The binder covered a patch of strands and loops on an iron chaperone from an unclassified Caulobacter, where aromatic and methionine side chains lay near basic residues and the N-terminal tail. All structures and binding effects described here came from evaluating computer-built interfaces, and none was measured.

The target sequence was: MVQSTAASVDDFLREVDLERRPALDRLRSLCRETFGADSELMAFGMPAYGDPKAPWIAFNSQKQHIALYAGQGAIERFGDRLGAASCGKGCIRWRRPDRMDFDVIADILADVKARKASGCA

The starting binder, a nanobody, was: EVQLQASGGGLVQAGGSLRLSCAASRSIFKDSISGWYRQAPGKQRELVASIDSDDDTNYPDSVKGRFAISRDNAENTVYLQMNSLKPEDTAVYYCNTLTENMESFWGQGTQVTVSS

The predicted pose of the binder on its target:
Amino acid sequence: MVQSTAASVDDFLREVDLERRPALDRLRSLCRETFGADSELMAFGMPAYGDPKAPWIAFNSQKQHIALYAGQGAIERFGDRLGAASCGKGCIRWRRPDRMDFDVIADILADVKARKASGCA
Amino acid sequence: EVQLQASGGGLVQAGGSLRLSCAASRSIFKDSISGWYRQAPGKQRELVASIDSDDDTNYPDSVKGRFAISRDNAENTVYLQMNSLKPEDTAVYYCNTLTENMESFWGQGTQVTVSS
């Protein structure tokens, strides 16, 4: 859905389609592991991580796909490894949860953290 | 830098309507997730309407059926139509847009006051 009204990520995950929930749970786990559970919040209607005023990462379950908002730099650096995903200007989209490559996703999250923490985006 | 200008607030009697506008200084809304938020004194800011680049919308139960968000990409403006206003809708209303690069822009607030 576009911009959930849920007050917490736990509530957000209760709203998402049951078919997508295992993949979104795993994405949440990776985000919490990478950015710290204390950085987790609902921002812009989505689970978000990094800086609470200017999150570095967000993800969502949208009408046609799961979306990961990781920024243009991540798309440029990892685009060749994202096979089945559809990429926008700064968003990575998967229509099928079983086509999400969580090894690549983990590498993307680590890259975003390293660049944002150092001030190099 | 993108600047957002929210306008259209004011004083209205319960049951009335207002239309808020959020104009951007350059073309941004067509590829963004945009929303309207409100904050009453002493309360947390809450999302009341959202729209994505595919025109999918969402609303909390408190305003569903009464509020409608829309986007005019040619005028670079996002709107909030507020109908059947209640005193509980009194708040400062803010527009926000988020690009795919996680760039977030906020408008200055516009006061909506609903008298009984």

Residues were numbered sequentially along each chain, without an antibody scheme. Each trial was compared with the reference, the best design up to that point.

Once N to T at position 96 and L to G at position 98 were introduced, the predicted interaction weakened greatly. Both original CDR3 residues had rested against the target's F44, and the variant could not be placed reliably. Both mutations shortened the side chain and may have uncovered that ring, but their effects were not separated.

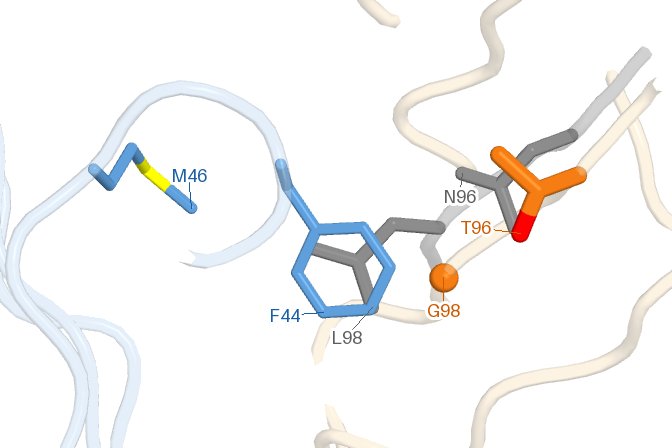
N to T at position 96 and L to G at position 98, with old side chains gray, new ones orange and target F44 and M46 blue. These views use one predicted model apiece and draw its polar contacts as dashes; a bond that most other predictions lack is treated as absent in the text.

The effect of E to Y at position 100 was to lower predicted affinity. This CDR3 glutamate had formed a salt bridge with target R93 and hydrogen bonds to the backbone of target K89 and G90. Tyrosine lay against target Y69, G90 and C91 but made none of those bonds, suggesting that packing could not replace them.

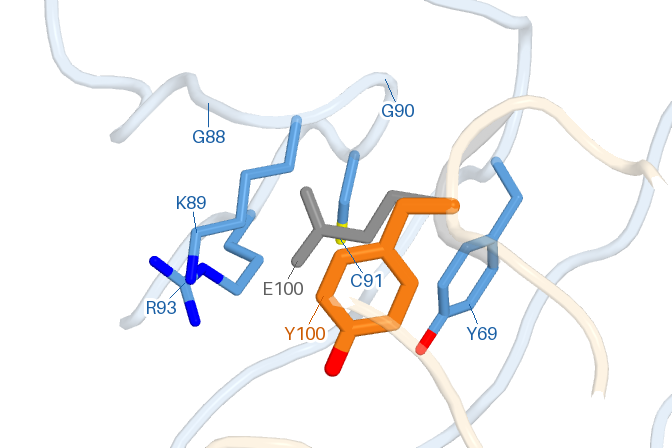
E to Y at position 100, near target Y69, K89, G90 and R93.

With D to N at position 31 and S to F at position 104, the complex was expected to be less stable. The CDR1 aspartate had paired with target K89, and the CDR3 serine had touched target F44. No dependable pose emerged, and either the lost charge or the added bulk could have been responsible.

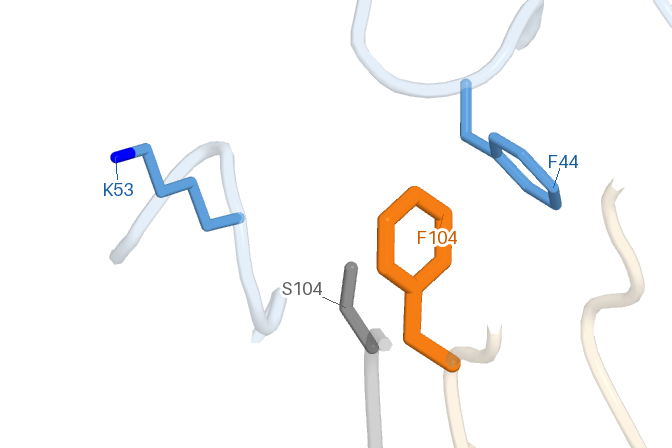
S to F at position 104, near target F44 and K53.

The variant with I to L at position 33 was predicted to bind about as well as the reference. Leucine kept this CDR1 position's contacts with target Q3 and M46 but lost target Y69, which the binder's E100 now touched, perhaps in compensation.

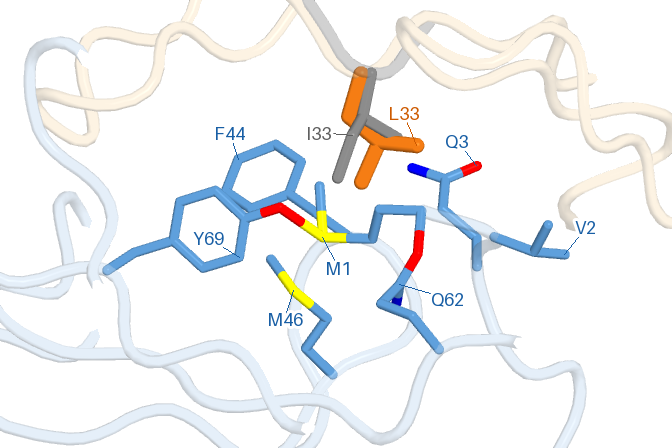
I to L at position 33, near target Q3, M46 and Y69.

Modelling indicated that I to M at position 33 left the interface about as strong as before. Methionine likewise retained target Q3 and M46 while giving up Y69. The site apparently tolerated nonpolar side chains of different shapes.

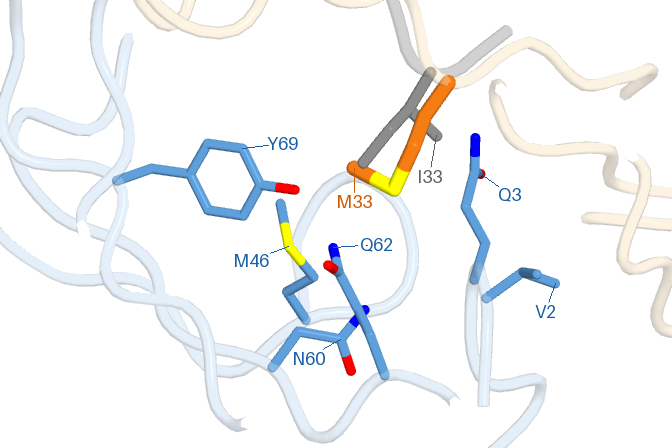
I to M at position 33, near target Q3, M46 and Y69.

L to A at position 98 gave a worse predicted binder. Leucine had lain against target F44, and the alanine variant had no reliable pose. Together with the earlier glycine, this suggested that a small side chain could not adequately cover the ring.

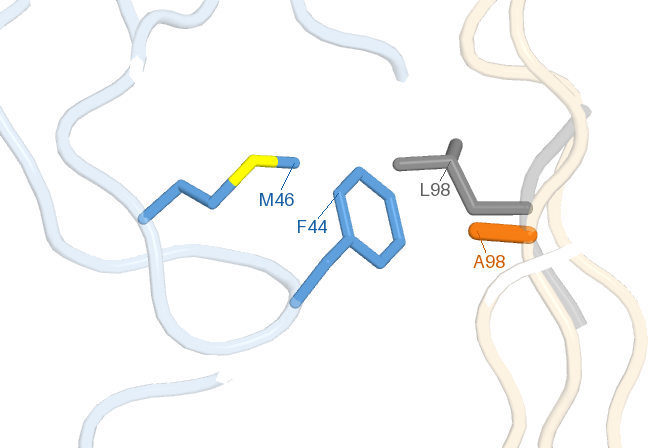
L to A at position 98, near target F44 and M46.

When S to W at position 104 was introduced, the computed interaction weakened. Serine had fitted beside target F44, whereas the placement with tryptophan was uncertain. As in the trial containing phenylalanine, a large ring may have crowded this site.

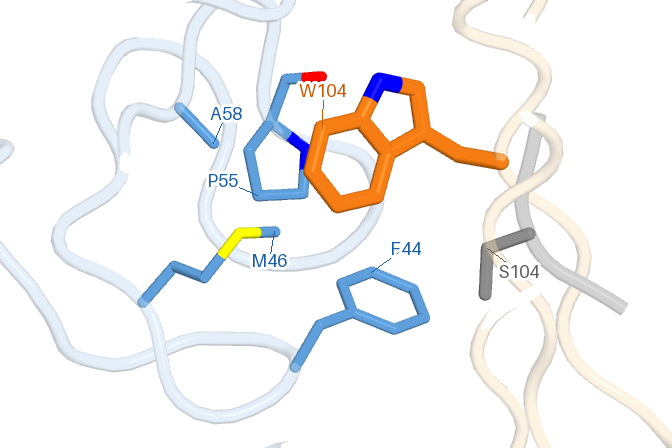
S to W at position 104, near target F44, P55 and A58.

N to Q at position 58 reduced the expected affinity. This CDR2 asparagine had hydrogen-bonded to the backbone of target V2 and Q3. An extra methylene may have put the amide out of register, although no trustworthy pose was available to show it.

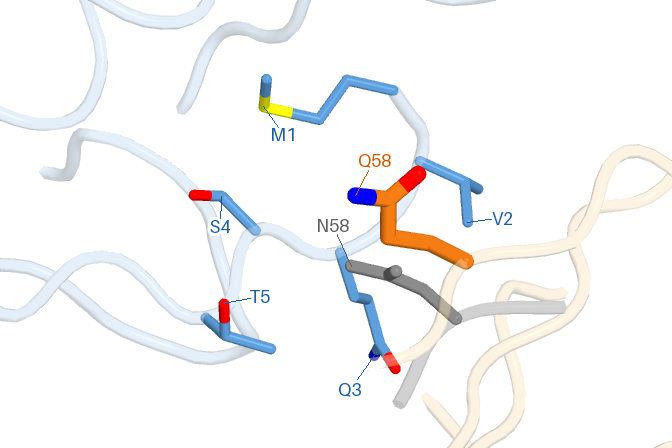
N to Q at position 58, beside target residues M1 to T5.

A binder carrying N to Y at position 101 was predicted to form a less stable complex. The CDR3 asparagine had made a hydrogen bond to the backbone of target Q72. The variant's position was unresolved, but a long, rigid tyrosine would plausibly struggle to reproduce that bond.

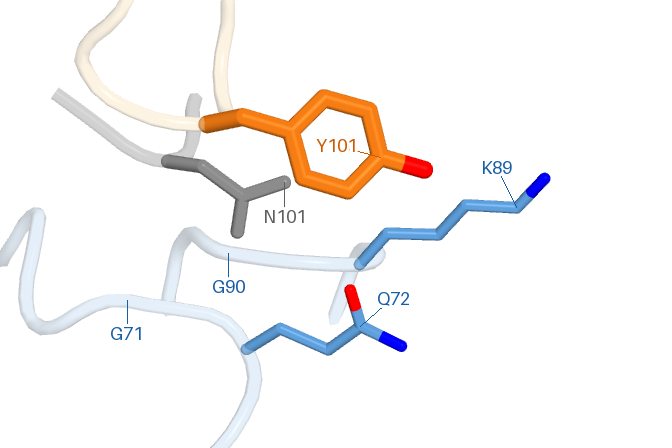
N to Y at position 101, near target G71, Q72 and K89.

The variant with D to E at position 52 was a weaker binder than the reference in the prediction. This CDR2 aspartate had contacted target V2, and glutamate yielded no convincing pose. The charge was unchanged, and the contacts did not explain the loss.

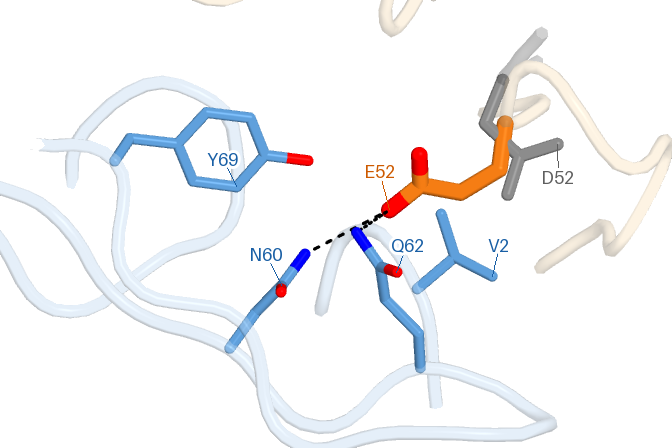
D to E at position 52, near target V2, Q62 and Y69.

According to the model, S to T at position 50 strengthened the interface. Both residues touched target Q3 from CDR2, so the added methyl may have acted indirectly. The binder's framework Y37 gained a hydrogen bond to the backbone of target F44, while its L47 and N58 lost interactions with the target's tail. This design became the reference.

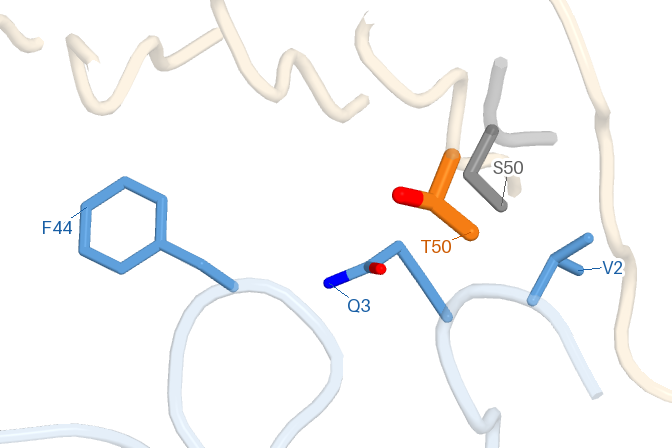
S to T at position 50, near target V2, Q3 and F44.

D to F at position 52 produced a better predicted binder. Aspartate had by then rested on target Q3, whereas phenylalanine only grazed target F44, M46, N60, Q62 and Y69. The binder shifted, its I33 and T50 leaving target Q3 and its I33 exchanging target M46 for F44. The gain may have reflected this repositioning, or an uncharged ring suiting a partly nonpolar surface better than either acid. The mutation was carried forward with T50.

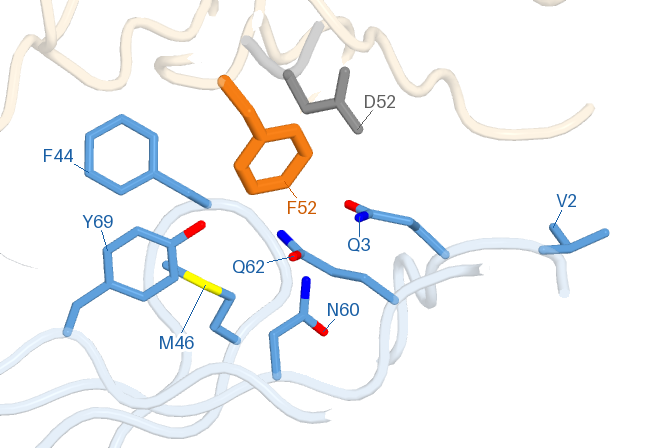
D to F at position 52, near target F44, M46, Q62 and Y69.

Once I to P at position 33 and D to Y at position 54 were added, the predicted interaction strengthened. Proline kept isoleucine's contacts with target F44 and Y69 and also reached M46. In CDR2, aspartate had scarcely reached target R93, whereas tyrosine lay against target H65. The binder's D31 gained a salt bridge with target R93 and a hydrogen bond to the backbone of target K89, and its K30 no longer sat close to that like-charged lysine. Both mutations entered the reference, their individual shares unresolved by this trial.

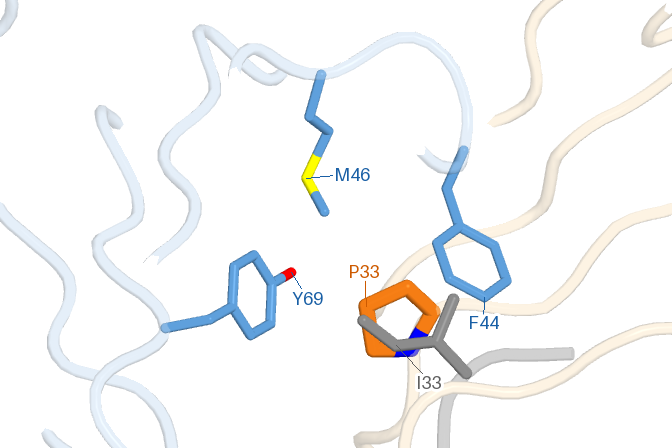
I to P at position 33, near target F44, M46 and Y69.

The effect of P to D at position 33 was a large fall in predicted affinity. Proline had nestled against target F44, M46 and Y69. With aspartate the binder adopted a different pose, in which this residue touched target V2 and hydrogen-bonded to target Y69. A carboxylate was probably costly to bury where isoleucine, leucine, methionine and proline had all been accommodated.

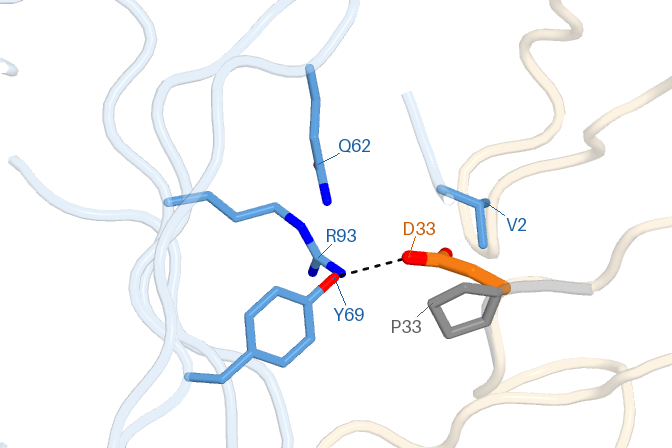
P to D at position 33, with the old binder overlaid on the new pose, near target V2, Q62, Y69 and R93.

With Y to D at position 54 and E to Y at position 100, the modelled complex was less stable. Aspartate still touched target H65 and added hydrogen bonds to it and to target Q62. Position 100 no longer paired with target R93 in the reference, and tyrosine preserved glutamate's main-chain hydrogen bond with target Q72 and its packing on target Q72 and K89. These contacts offered no clear cause for the decline.

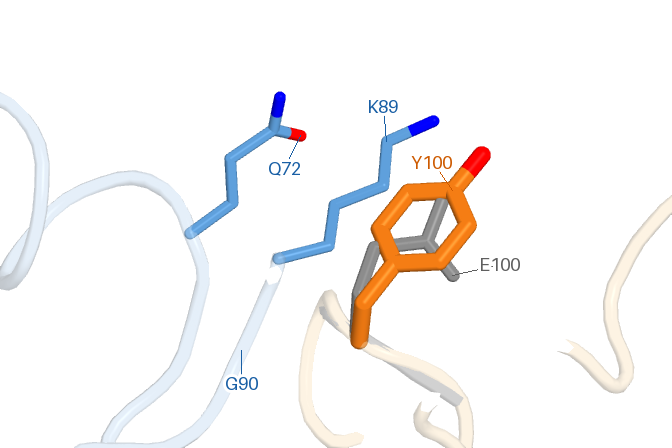
E to Y at position 100, near target Q72, K89 and G90.

The variant with Y to D at position 54 alone was predicted to bind more weakly than the reference. Aspartate touched target H65 and hydrogen-bonded to target Q62, while the binder's S104 lost its hold on target K53. This reversal showed that Y54 contributed in its own right, perhaps because its ring covered the histidine better than a small acid could.

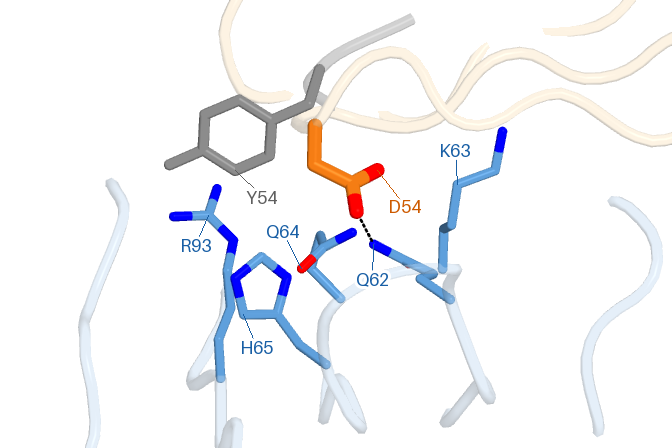
Y to D at position 54, near target Q62, K63 and H65.

The best design overall combined I to P at position 33, S to T at position 50, D to F at position 52 and D to Y at position 54. It was predicted to bind far better than the starting nanobody, with a confidently modelled interface.

Its sequence was: EVQLQASGGGLVQAGGSLRLSCAASRSIFKDSPSGWYRQAPGKQRELVATIFSYDDTNYPDSVKGRFAISRDNAENTVYLQMNSLKPEDTAVYYCNTLTENMESFWGQGTQVTVSS

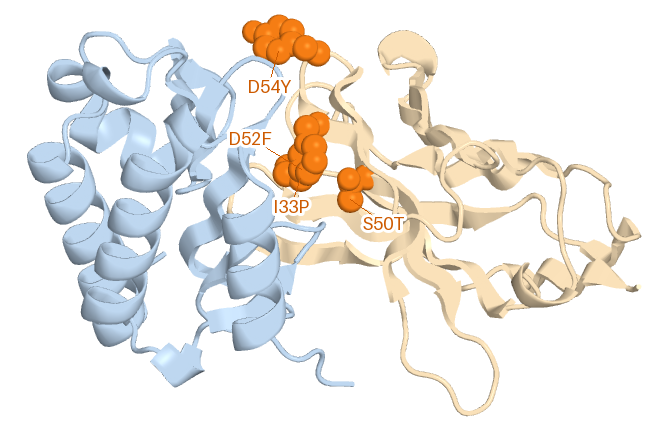
The whole final complex, with the target pale blue, the binder pale orange and side chains that differ from the start as orange spheres.

The predictions favored a binder that covered the target's F44, M46 and Y69 with uncharged side chains. This meant a nonpolar residue at position 33, threonine at 50 and leucine at 98, supported by the binder's Y37, L47, N96 and M102. Aromatic rings were preferred to aspartate at position 52, against target M46 and Q62, and at position 54, against target H65. At the polar margin, the binder's D31 paired with target R93, while its E100 and S104 made main-chain hydrogen bonds with target Q72 and K53, respectively. The predictions argued most strongly against an acid at position 33 and against shrinking positions 96 and 98 together. In the starting pose, they also disfavored alanine at 98, tyrosine at 100 or 101, tryptophan at 104, and lengthening the polar side chains at 52 and 58.